User: The target is Thioredoxin domain-containing protein: MNGKVSRNPMSIRTHLQSKDLERIQDNYIIFGYTPFCGTCKLAEKMLDIVNMSLKLDILKLDLNYYESLSTQYKISSVPVLIIVKDNEVVDTIFRFESVTSIYEILSKSIDE

The starting binder is a nanobody, numbered sequentially along its chain: EVQLVESGGGLVQPGGSLTLSCAASGFIFSRSSMAWYRQAPGKKRELVAGIYRTGRTNYADSVKGRFTISRDNAKNSVYLQMNSLRAEDTAVYYCAASVKTPLLFRERQYWGQGTLVTVSS

Structure prediction before any mutation:
């Protein structure tokens, strides 16, 4: 995967495992975490509350097993939300300030 | 600069014991979670044991009852006591830390260079 003149840039799907691909379509959210991360646990609780309302397709991924994903999208910290639309990453969110703010971000990404 | 330095690896017979140590520097150790991972040849790296800043621990099923993780905040160190060693425990063992960054709600995971444990008769 080099940045040279390539006809096909790497899609996000190439970084996922077959079990993940069975659970998603073209639009979904990735929640990236690592084990023993306290802020990740808090962020997951916020996300779960938001998703009781929005009912989005969320892949929760232990990024230790998805290193190529982190490399390509320059993910150097956890937790992270990766918003995927039409199989393209349209946003990466590292700040989990409140249930309300996450709800607003994710609601807007769906409508567009 | 965050540094994690593992030591204590070596050759040991099946049924034997070995203690791994990981010395940490460059971050506030007492506020970080620590873990041991291992990677055997031809296999994916796997979590072995972890310890939260609070002292709460979790273990992989394959090592429960045989391995004990502990930490000493005064020495900025985490340990893995490995008892009843088996051939399948042969691997490079890595110390890992989950460290809060200055940025709000962010943690980064850091790794040591690894120490080799060989269990062979």
């Amino acid at each position: 995967m080099n940045g040279k003149v390539s006809r096909n840039p790497m899609s996000i799907r190439t970084h996922l495992q077959s079990k993940d691909l069975e659970r998603i379509q073209d639009n979904y959210i990735i929640f990236g975490y690592t084990p023993f991360c306290g802020t990740c646990k808090l962020a997951e609780k916020m996300l779960d509350i938001v998703n009781m309302s929005l009912k989005l397709d969320i892949l929760k991924l232990d990024l230790n097993y998805y290193e190529s994903l982190s490399t390509q999208y320059k993910i150097s910290s956890v937790p992270v939300l990766i918003i995927v639309k039409d199989n393209e990453v349209v946003d990466t969110i590292f700040r989990f300030e409140s249930v309300t703010s996450i709800y607003e971000i994710l609601s807007k990404s769906i409508d567009e | 600069e965050v540094q994690l330095v593992e030591s204590g690896g070596g050759l040991v017979q099946p049924g034997g014991s070995l203690t791994l140590s990981c010395a940490a520097s460059g971050f506030i150790f007492s506020r970080s979670s620590m873990a041991w991972y291992r990677q055997a040849p031809g296999k994916k790296r796997e979590l072995v044991a972890g310890i939260y800043r609070t002292g709460r621990t979790n273990y992989a099923d394959s090592v429960k009852g045989r391995f004990t993780i502990s930490r000493d905040n005064a020495k900025n160190s985490v340990y893995l006591q490995m008892n009843s060693l088996r051939a399948e425990d042969t691997a490079v063992y890595y110390c890992a830390a989950s460290v809060k960054t200055p940025l709000l709600f962010r943690e980064r995971q850091y790794w040591g260079q690894g120490t080799l444990v060989t269990v062979s008769s």

Model: All structures and changes in binding here are computational predictions, not measurements.

User: What does Arg106→Asn do in the binder's CDR3?

Model: Arg106 rests against target Ser77 and Phe94. The mutation is predicted to stabilize the complex and is carried forward. Asn106 sits against target Val78 and Phe94 and hydrogen-bonds to the backbone of Pro79 and Phe94. Its short amide probably suits this exposed backbone well enough to outweigh two lost hydrogen bonds, from binder Arg108 to target Ser76 and from binder Gln109 to target Asn64.

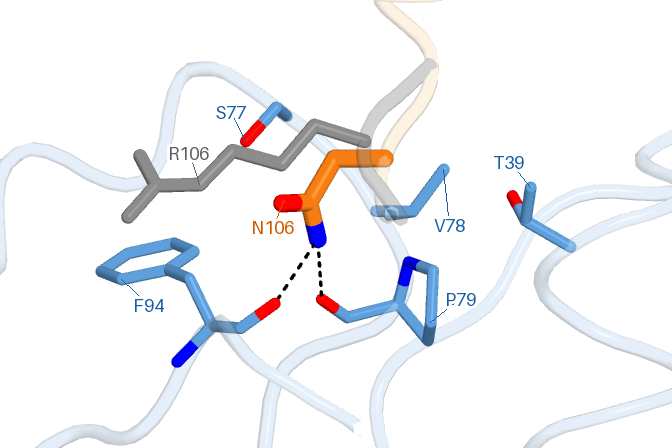
Arg106→Asn is shown with the old side chain in gray, the new one in orange, and target Ser77, Val78, Pro79 and Phe94 in blue. Dashes in these pictures mark polar contacts in a single prediction; some don't hold up in repeat predictions, and the text doesn't count them.

User: What about Asn58→Glu in CDR2?

Model: Asn58 lies against target Phe36. Computed binding goes up, making this the best design so far. Glu58 keeps that contact, while binder Tyr52 gains a hydrogen bond to target Lys41 and binder Gln109 regains its bond to target Asn64. The benefit may come from these indirect changes, or from added negative charge in the lysine's vicinity.

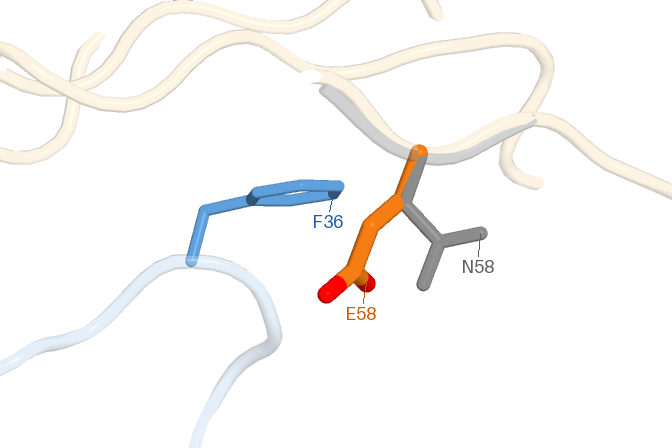
Asn58→Glu is shown beside target Phe36.

User: How does Tyr52→Ser in CDR2 fare with Arg108→Val in CDR3?

Model: Tyr52 touches target Phe36 and Lys41 and hydrogen-bonds to the lysine, while Arg108 leans on target Ser77. Computed binding goes down sharply, so the pair is dropped. No reliable bound arrangement emerges. Both replacements are shorter and may fail to reach the old partners, but their effects cannot be separated.

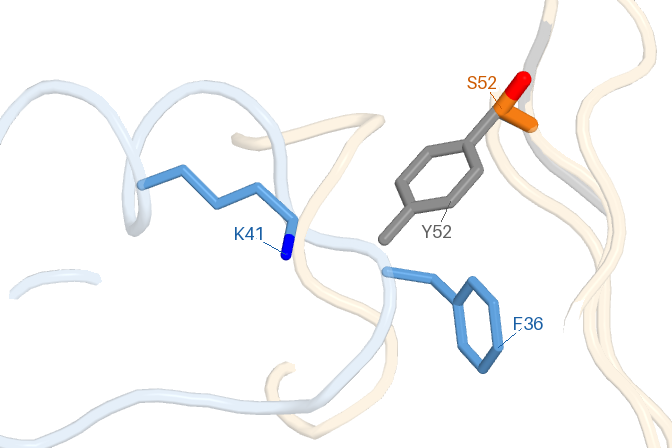
Tyr52→Ser is overlaid on the earlier design's pose, near target Phe36 and Lys41.

User: And Ile51→Phe in CDR2 with Gln109→Leu in CDR3?

Model: Ile51 only grazes target Phe36, whereas Gln109 lies against target Thr34 and hydrogen-bonds to it and to Asn64. This candidate is predicted to destabilize the complex greatly and is set aside. Its placement on the target is uncertain. Leucine cannot make glutamine's side-chain hydrogen bonds, and phenylalanine might disturb the nanobody's own packing, so either could contribute.

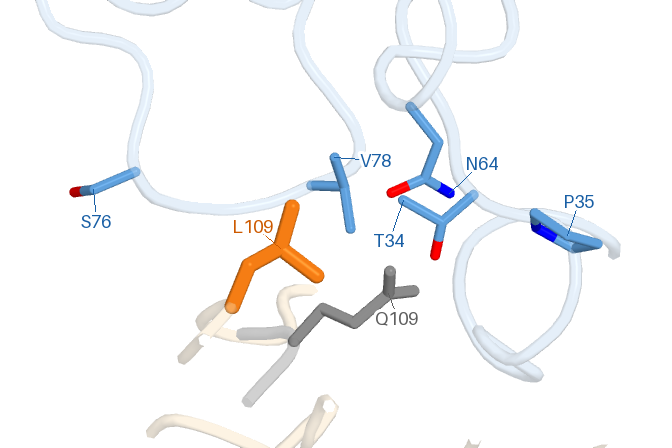
Gln109→Leu appears among target Thr34, Pro35, Asn64, Ser76 and Val78.

User: What happens with Leu104→Gly in CDR3?

Model: Leu104 makes only slight contact with target Thr39. Computed binding goes down, and the candidate is not kept. Gly104 still brushes Thr39, but other contacts shift. Binder Asn106 and Arg108 stop packing against target Val78 and Ser77 respectively, and binder Gln109 loses its bond to target Asn64. New contacts, from binder Gln109 to Val78 and binder Trp111 to Asn64, apparently do not compensate. In this sequence, glycine may let the loop settle differently.

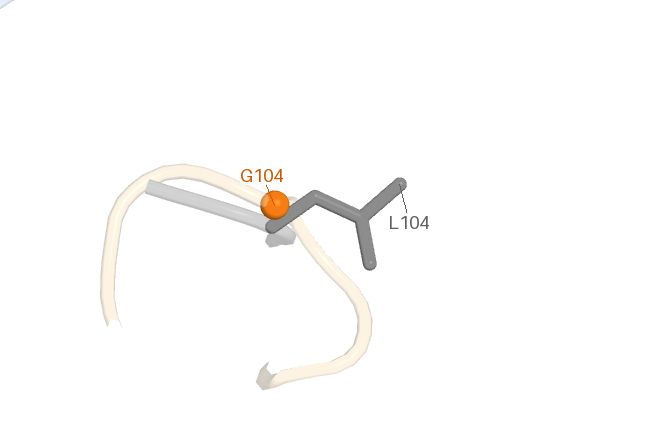
Leu104→Gly is shown with no target residue near enough to draw.

User: Suppose CDR2 takes both Gly50→Arg and Tyr52→Glu?

Model: Gly50 skims target Phe36, and Tyr52 engages both Phe36 and target Lys41. The pair is predicted to destabilize the complex severely and is discarded. Arg50 presses on Phe36, while Glu52 has no lasting target contact. Phe36 leaves binder Ser33 and Leu47 for binder Ala35, Tyr37 and Ala96, which suggests that the ring is displaced from its usual seat.

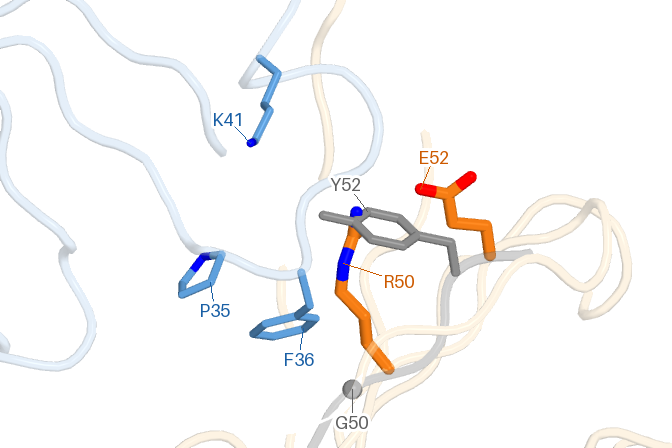
Gly50→Arg and Tyr52→Glu are drawn with target Pro35, Phe36 and Lys41.

User: What comes of Phe105→Trp plus Asn106→Val in CDR3?

Model: In the best design so far, Phe105 lies against target Arg95 and Glu97, and Asn106 bonds to the backbone of target Pro79 and Phe94. Computed binding goes far down, and neither mutation stays. The binding geometry is unresolved. Valine lacks the amide for those bonds and tryptophan may be too bulky, though neither is tested alone.

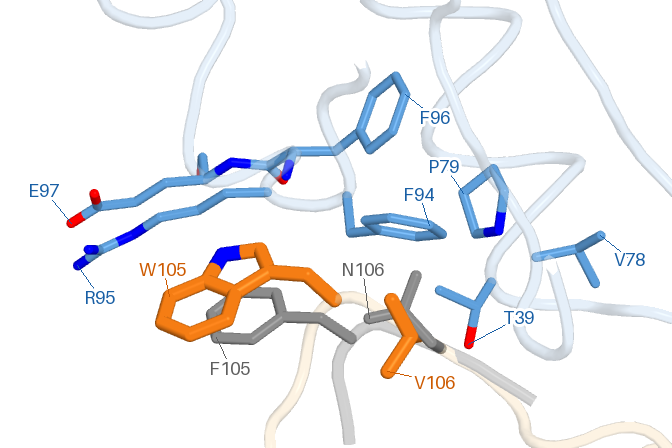
Phe105→Trp and Asn106→Val appear with target Val78, Pro79 and Phe94 through Glu97.

User: What if Phe105→Trp comes with Ser33→Val in CDR1?

Model: Ser33 touches target Phe36 and hydrogen-bonds to its backbone, while Phe105 meets target Arg95 and Glu97. This pairing is predicted to destabilize the complex strongly and is dropped. There is no dependable structure to inspect. Tryptophan is common to this candidate and the previous one, which makes it a suspect, but losing the serine hydroxyl could also explain the result.

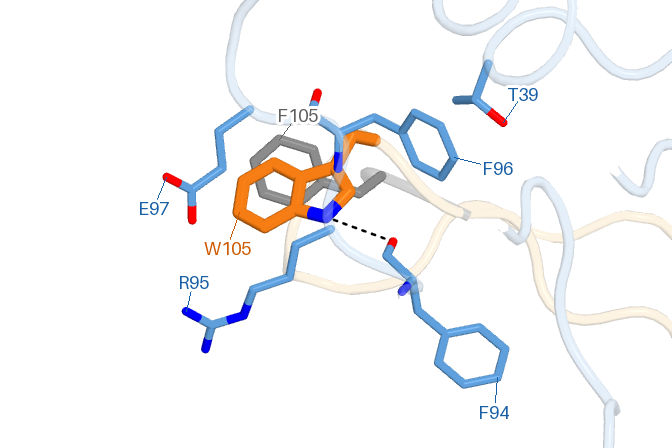
Phe105→Trp is shown near target Thr39 and Phe94 through Glu97.

User: How about Tyr52→His with Phe105→Gln?

Model: These rings serve separate patches, Tyr52 at target Phe36 and Lys41, and Phe105 at target Arg95 and Glu97. Computed binding goes down steeply, so both are retained. The candidate cannot be placed with confidence. Smaller polar side chains plausibly weaken packing at both patches at once.

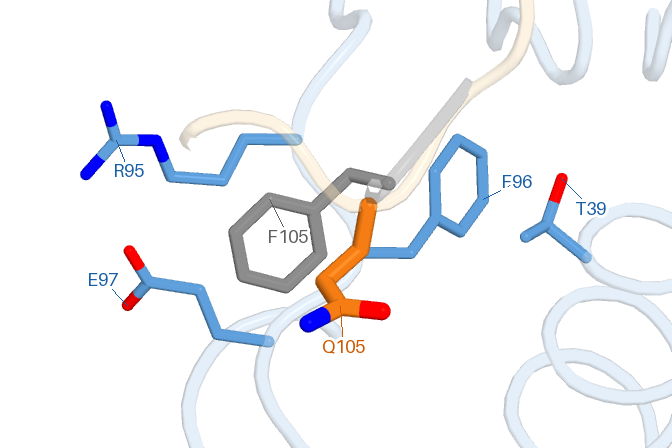
Phe105→Gln is drawn beside target Thr39, Arg95, Phe96 and Glu97.

User: What does Ser98→Arg do in CDR3?

Model: Ser98 lightly touches target Phe36 and Cys37. The mutation is predicted to destabilize the complex greatly and is not adopted. Arg98 packs against both and hydrogen-bonds to the backbone of target Pro35 and Phe36, and binder Tyr37 gains packing against target Asn64. However, binder Gln109 loses its bond and packing with target Thr34. Fitting a large charged group here probably costs more than the added contacts return.

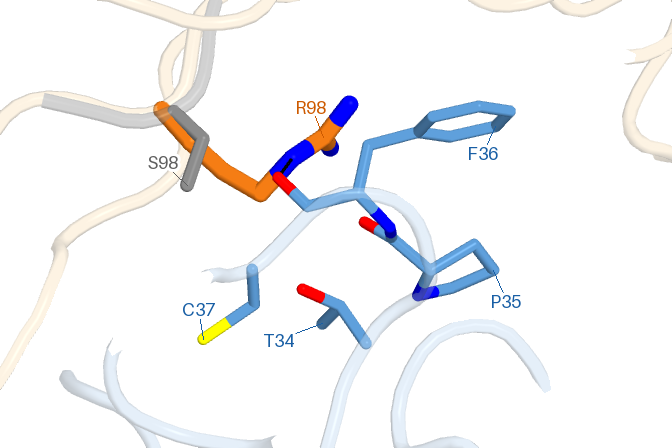
Ser98→Arg appears with target Thr34, Pro35, Phe36 and Cys37.

User: And Gly50→Arg by itself?

Model: Gly50 has just a glancing contact with target Phe36. Computed binding goes down heavily, and glycine stays. No trustworthy pose results, but arginine is evidently enough to cause a large predicted loss even with binder Tyr52 intact. Having no side chain here probably leaves room for the target's ring.

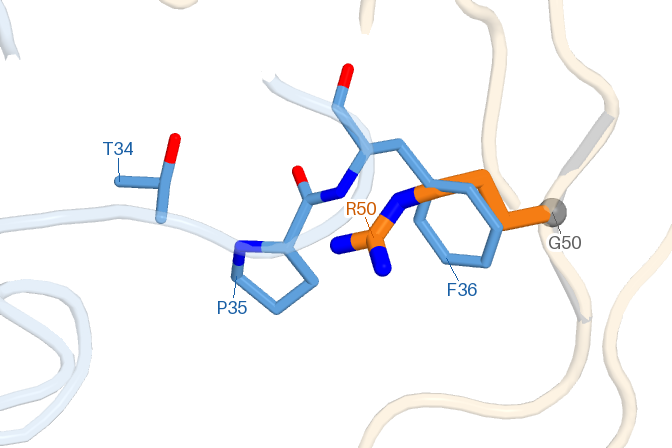
Gly50→Arg is overlaid on the earlier design's pose, beside target Thr34, Pro35 and Phe36.

User: How does Ser98→Tyr fare with Phe105→Gln?

Model: Ser98 grazes target Phe36 and Cys37, and Phe105 rests on target Arg95 and Glu97. The pair is predicted to destabilize the complex and is left behind. Tyr98 and binder Ala35 pack against Phe36, and binder Tyr37 against target Asn64, but Gln105 only skims its surroundings. Binder Gln109 again loses its hold on target Thr34, hinting that bulk at position 98 interferes there. Weaker packing at 105 may add to the loss.

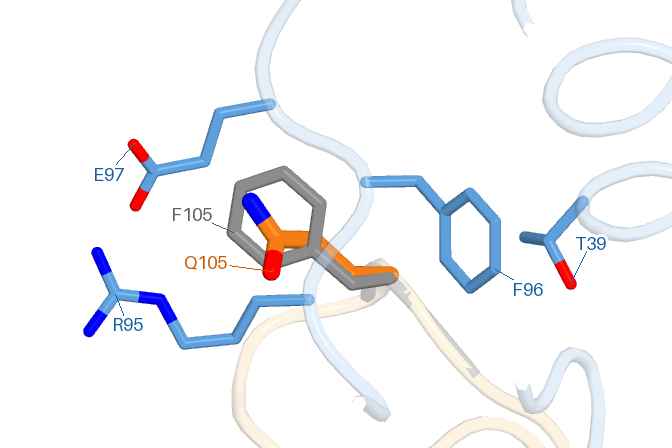
Phe105→Gln is shown among target Thr39, Arg95, Phe96 and Glu97.

User: What about Met34→Leu in CDR1 with Phe105→Tyr?

Model: Binder Met34 has no steady contact with the target, while Phe105 sits against target Arg95 and Glu97. Computed binding goes up, and both mutations join the best design so far. Leu34 likewise stays off the target, Tyr105 keeps the same partners, and binder Gln109 loses its hydrogen bond to target Thr34. These contacts do not explain the gain, and neither mutation can take sole credit.

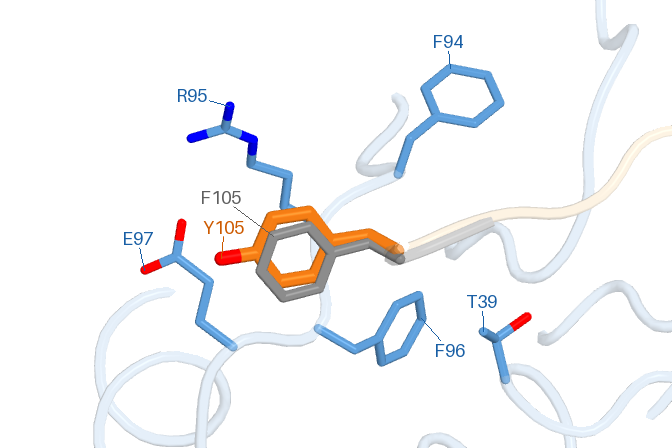
Phe105→Tyr appears with target Thr39 and Phe94 through Glu97.

User: From there, what do Tyr105→Arg and Gln109→Glu do?

Model: Tyr105 contacts target Arg95 and Glu97, while Gln109 touches target Thr34 and bonds to Asn64. Together the mutations are predicted to destabilize the complex severely, and they are dropped. Arg105 moves onto target Thr39, Leu42 and Met46 and bonds to the backbone of Phe96 and Glu97. Glu109 keeps Thr34 but loses the Asn64 bond. Binder Asn106 and Arg108 also lose packing against target Val78 and Ser77, so the loop as a whole may fit less well.

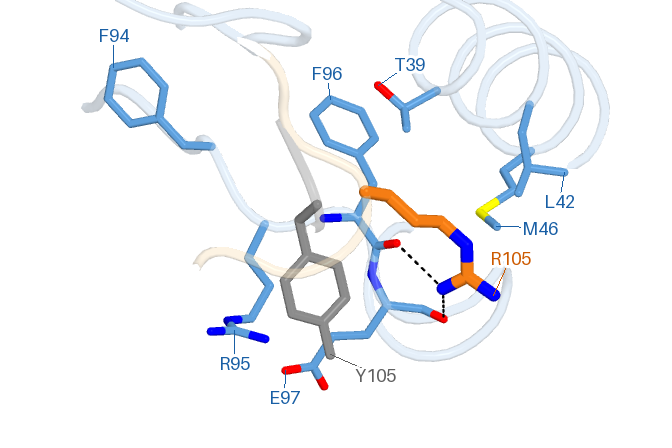
Tyr105→Arg is drawn with target Thr39, Leu42, Met46 and Phe94 through Glu97.

User: What is the effect of Asn106→Leu?

Model: Asn106 nestles against target Val78 and Phe94 and bonds to the backbone of Pro79 and Phe94. Computed binding goes down sharply, so asparagine remains. Leu106 touches target Ser77 and Phe94, as the starting arginine does, and makes neither bond. Binder Tyr105 loses contact with target Glu97, although it and binder Arg108 each gain a hydrogen bond elsewhere. Since leucine is close to asparagine in size, the polar amide is probably what matters.

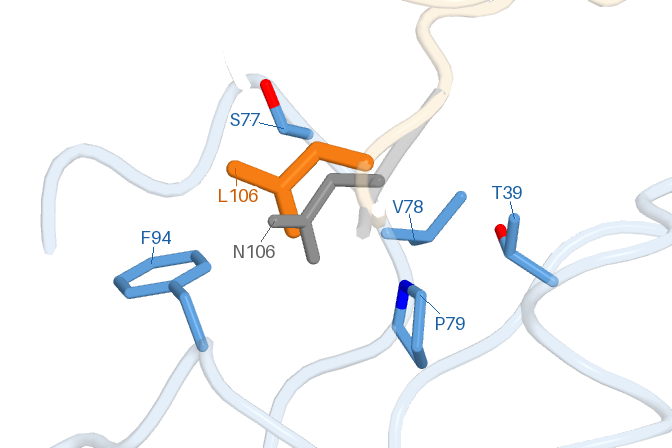
Asn106→Leu is shown near target Ser77, Val78, Pro79 and Phe94.

User: And Leu103→Asp with Leu104→Gly in CDR3?

Model: Leu103 only brushes target Arg95, as Leu104 does target Thr39. The pair is predicted to stabilize the complex and is carried forward. Both contacts remain faint, but binder Asn106 adds a hydrogen bond to the backbone of target Val78. Aspartate may complement Arg95's positive charge, or the pair may reshape the loop. Leu104→Gly alone lowers computed binding in an earlier design, so its effect may depend on its neighbors, or aspartate may outweigh it.

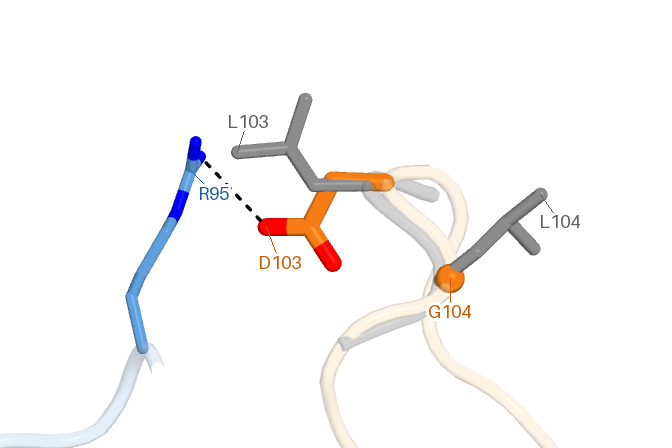
Leu103→Asp and Leu104→Gly appear with target Arg95.

User: What happens with Glu107→Met and Arg108→Asn in CDR3?

Model: Glu107 lies against target Cys37 and Thr39, bonding to the backbone of Gly38 and Thr39 and to the Thr39 side chain. Its own backbone pairs with that of target Val78, and Arg108 rests on target Ser77. Computed binding goes far down, and the candidate is set aside. Met107 keeps the packing and backbone pairing but loses the other bonds, while Asn108 hardly reaches target Ser76 and Ser77. A nonpolar group at a polar site, the loss of arginine, or both could be responsible.

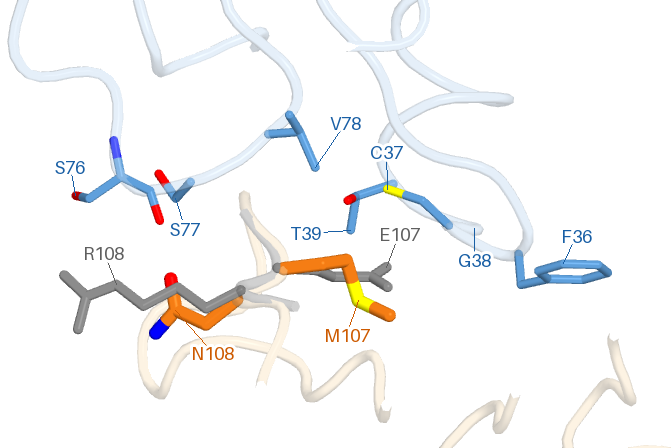
Glu107→Met and Arg108→Asn are drawn with target Phe36 through Thr39 and Ser76 through Val78.

User: How about Tyr52→His with Asn106→Tyr?

Model: Tyr52 contacts target Phe36 and Lys41, and Asn106 now bonds to the backbone of target Val78, Pro79 and Phe94. This candidate is predicted to destabilize the complex greatly and is not kept. His52 retains Phe36 but loses Lys41, and Tyr106 lies on target Ser77 and Phe94 without those backbone bonds. The missing polar contacts likely outweigh a new contact between binder Lys100 and target Thr39.

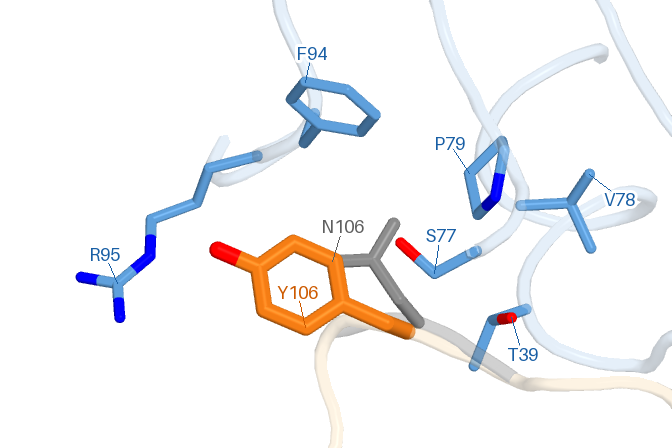
Asn106→Tyr is shown with target Ser77, Val78, Pro79, Phe94 and Arg95.

User: What does Glu107→Ser do?

Model: Glu107 engages target Cys37, Gly38 and Thr39 and pairs with the Val78 backbone. Computed binding is essentially unchanged, so the best design so far stands. Ser107 keeps the backbone pairing and a hydrogen bond to Thr39. Binder Lys100 gains contact with Thr39, while binder Tyr52 stops packing against target Lys41. Glutamate's charge and length thus seem dispensable, perhaps as long as a polar partner for Thr39 remains.

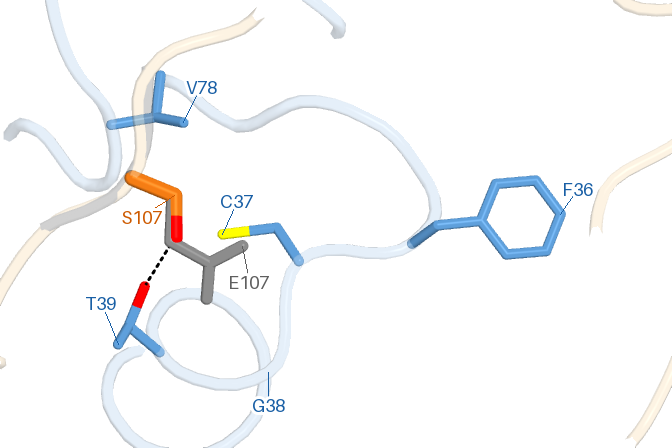
Glu107→Ser appears beside target Phe36 through Thr39 and Val78.

User: Which design comes out best overall?

Model: It combines Met34→Leu, Asn58→Glu, Leu103→Asp, Leu104→Gly, Phe105→Tyr and Arg106→Asn. Its computed binding is far above that of the start, and its interface is predicted with confidence.

Its sequence is: EVQLVESGGGLVQPGGSLTLSCAASGFIFSRSSLAWYRQAPGKKRELVAGIYRTGRTEYADSVKGRFTISRDNAKNSVYLQMNSLRAEDTAVYYCAASVKTPDGYNERQYWGQGTLVTVSS

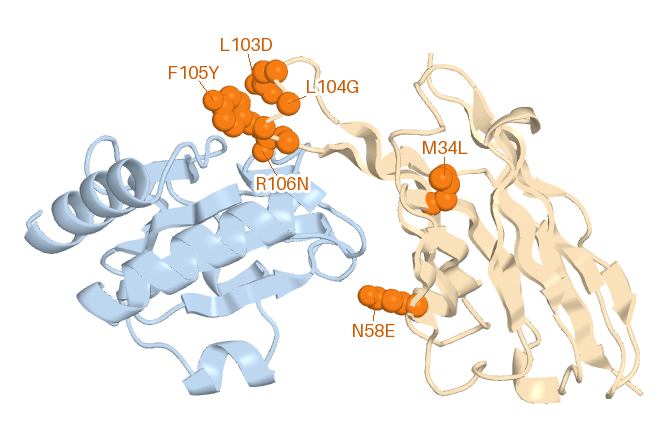
The whole complex is shown with the target in pale blue, the binder in pale orange, and side chains that differ from the start as orange spheres.

User: What does this target want from a binder?

Model: The predictions favor a pocket for target Phe36, lined by binder Ser33, Ala35, Leu47, Tyr52 and Glu58, with Tyr52 also bonding to target Lys41. Small residues at binder positions 50 and 98 appear to leave the necessary room.

In CDR3, the clearest preference is for Asn106, whose short amide suits the target backbone around Val78, Pro79 and Phe94. The favored designs also place phenylalanine or tyrosine at 105 against target Arg95 and Glu97, and glutamate or serine at 107 against target Thr39. They keep binder Arg108 on target Ser77 and binder Gln109 at target Thr34 and Asn64, though neither is varied alone. Binder Asp103 with Gly104, and Leu34 with Tyr105, are supported only as pairs.

The predictions argue against arginine at binder positions 50 or 98, leucine at 106, and Gly104 on its own. Less directly, they disfavor replacing Tyr52 or putting tryptophan, glutamine or arginine at 105. Extra contacts from a larger side chain do not raise computed binding in these candidates when they come at the expense of existing hydrogen bonds.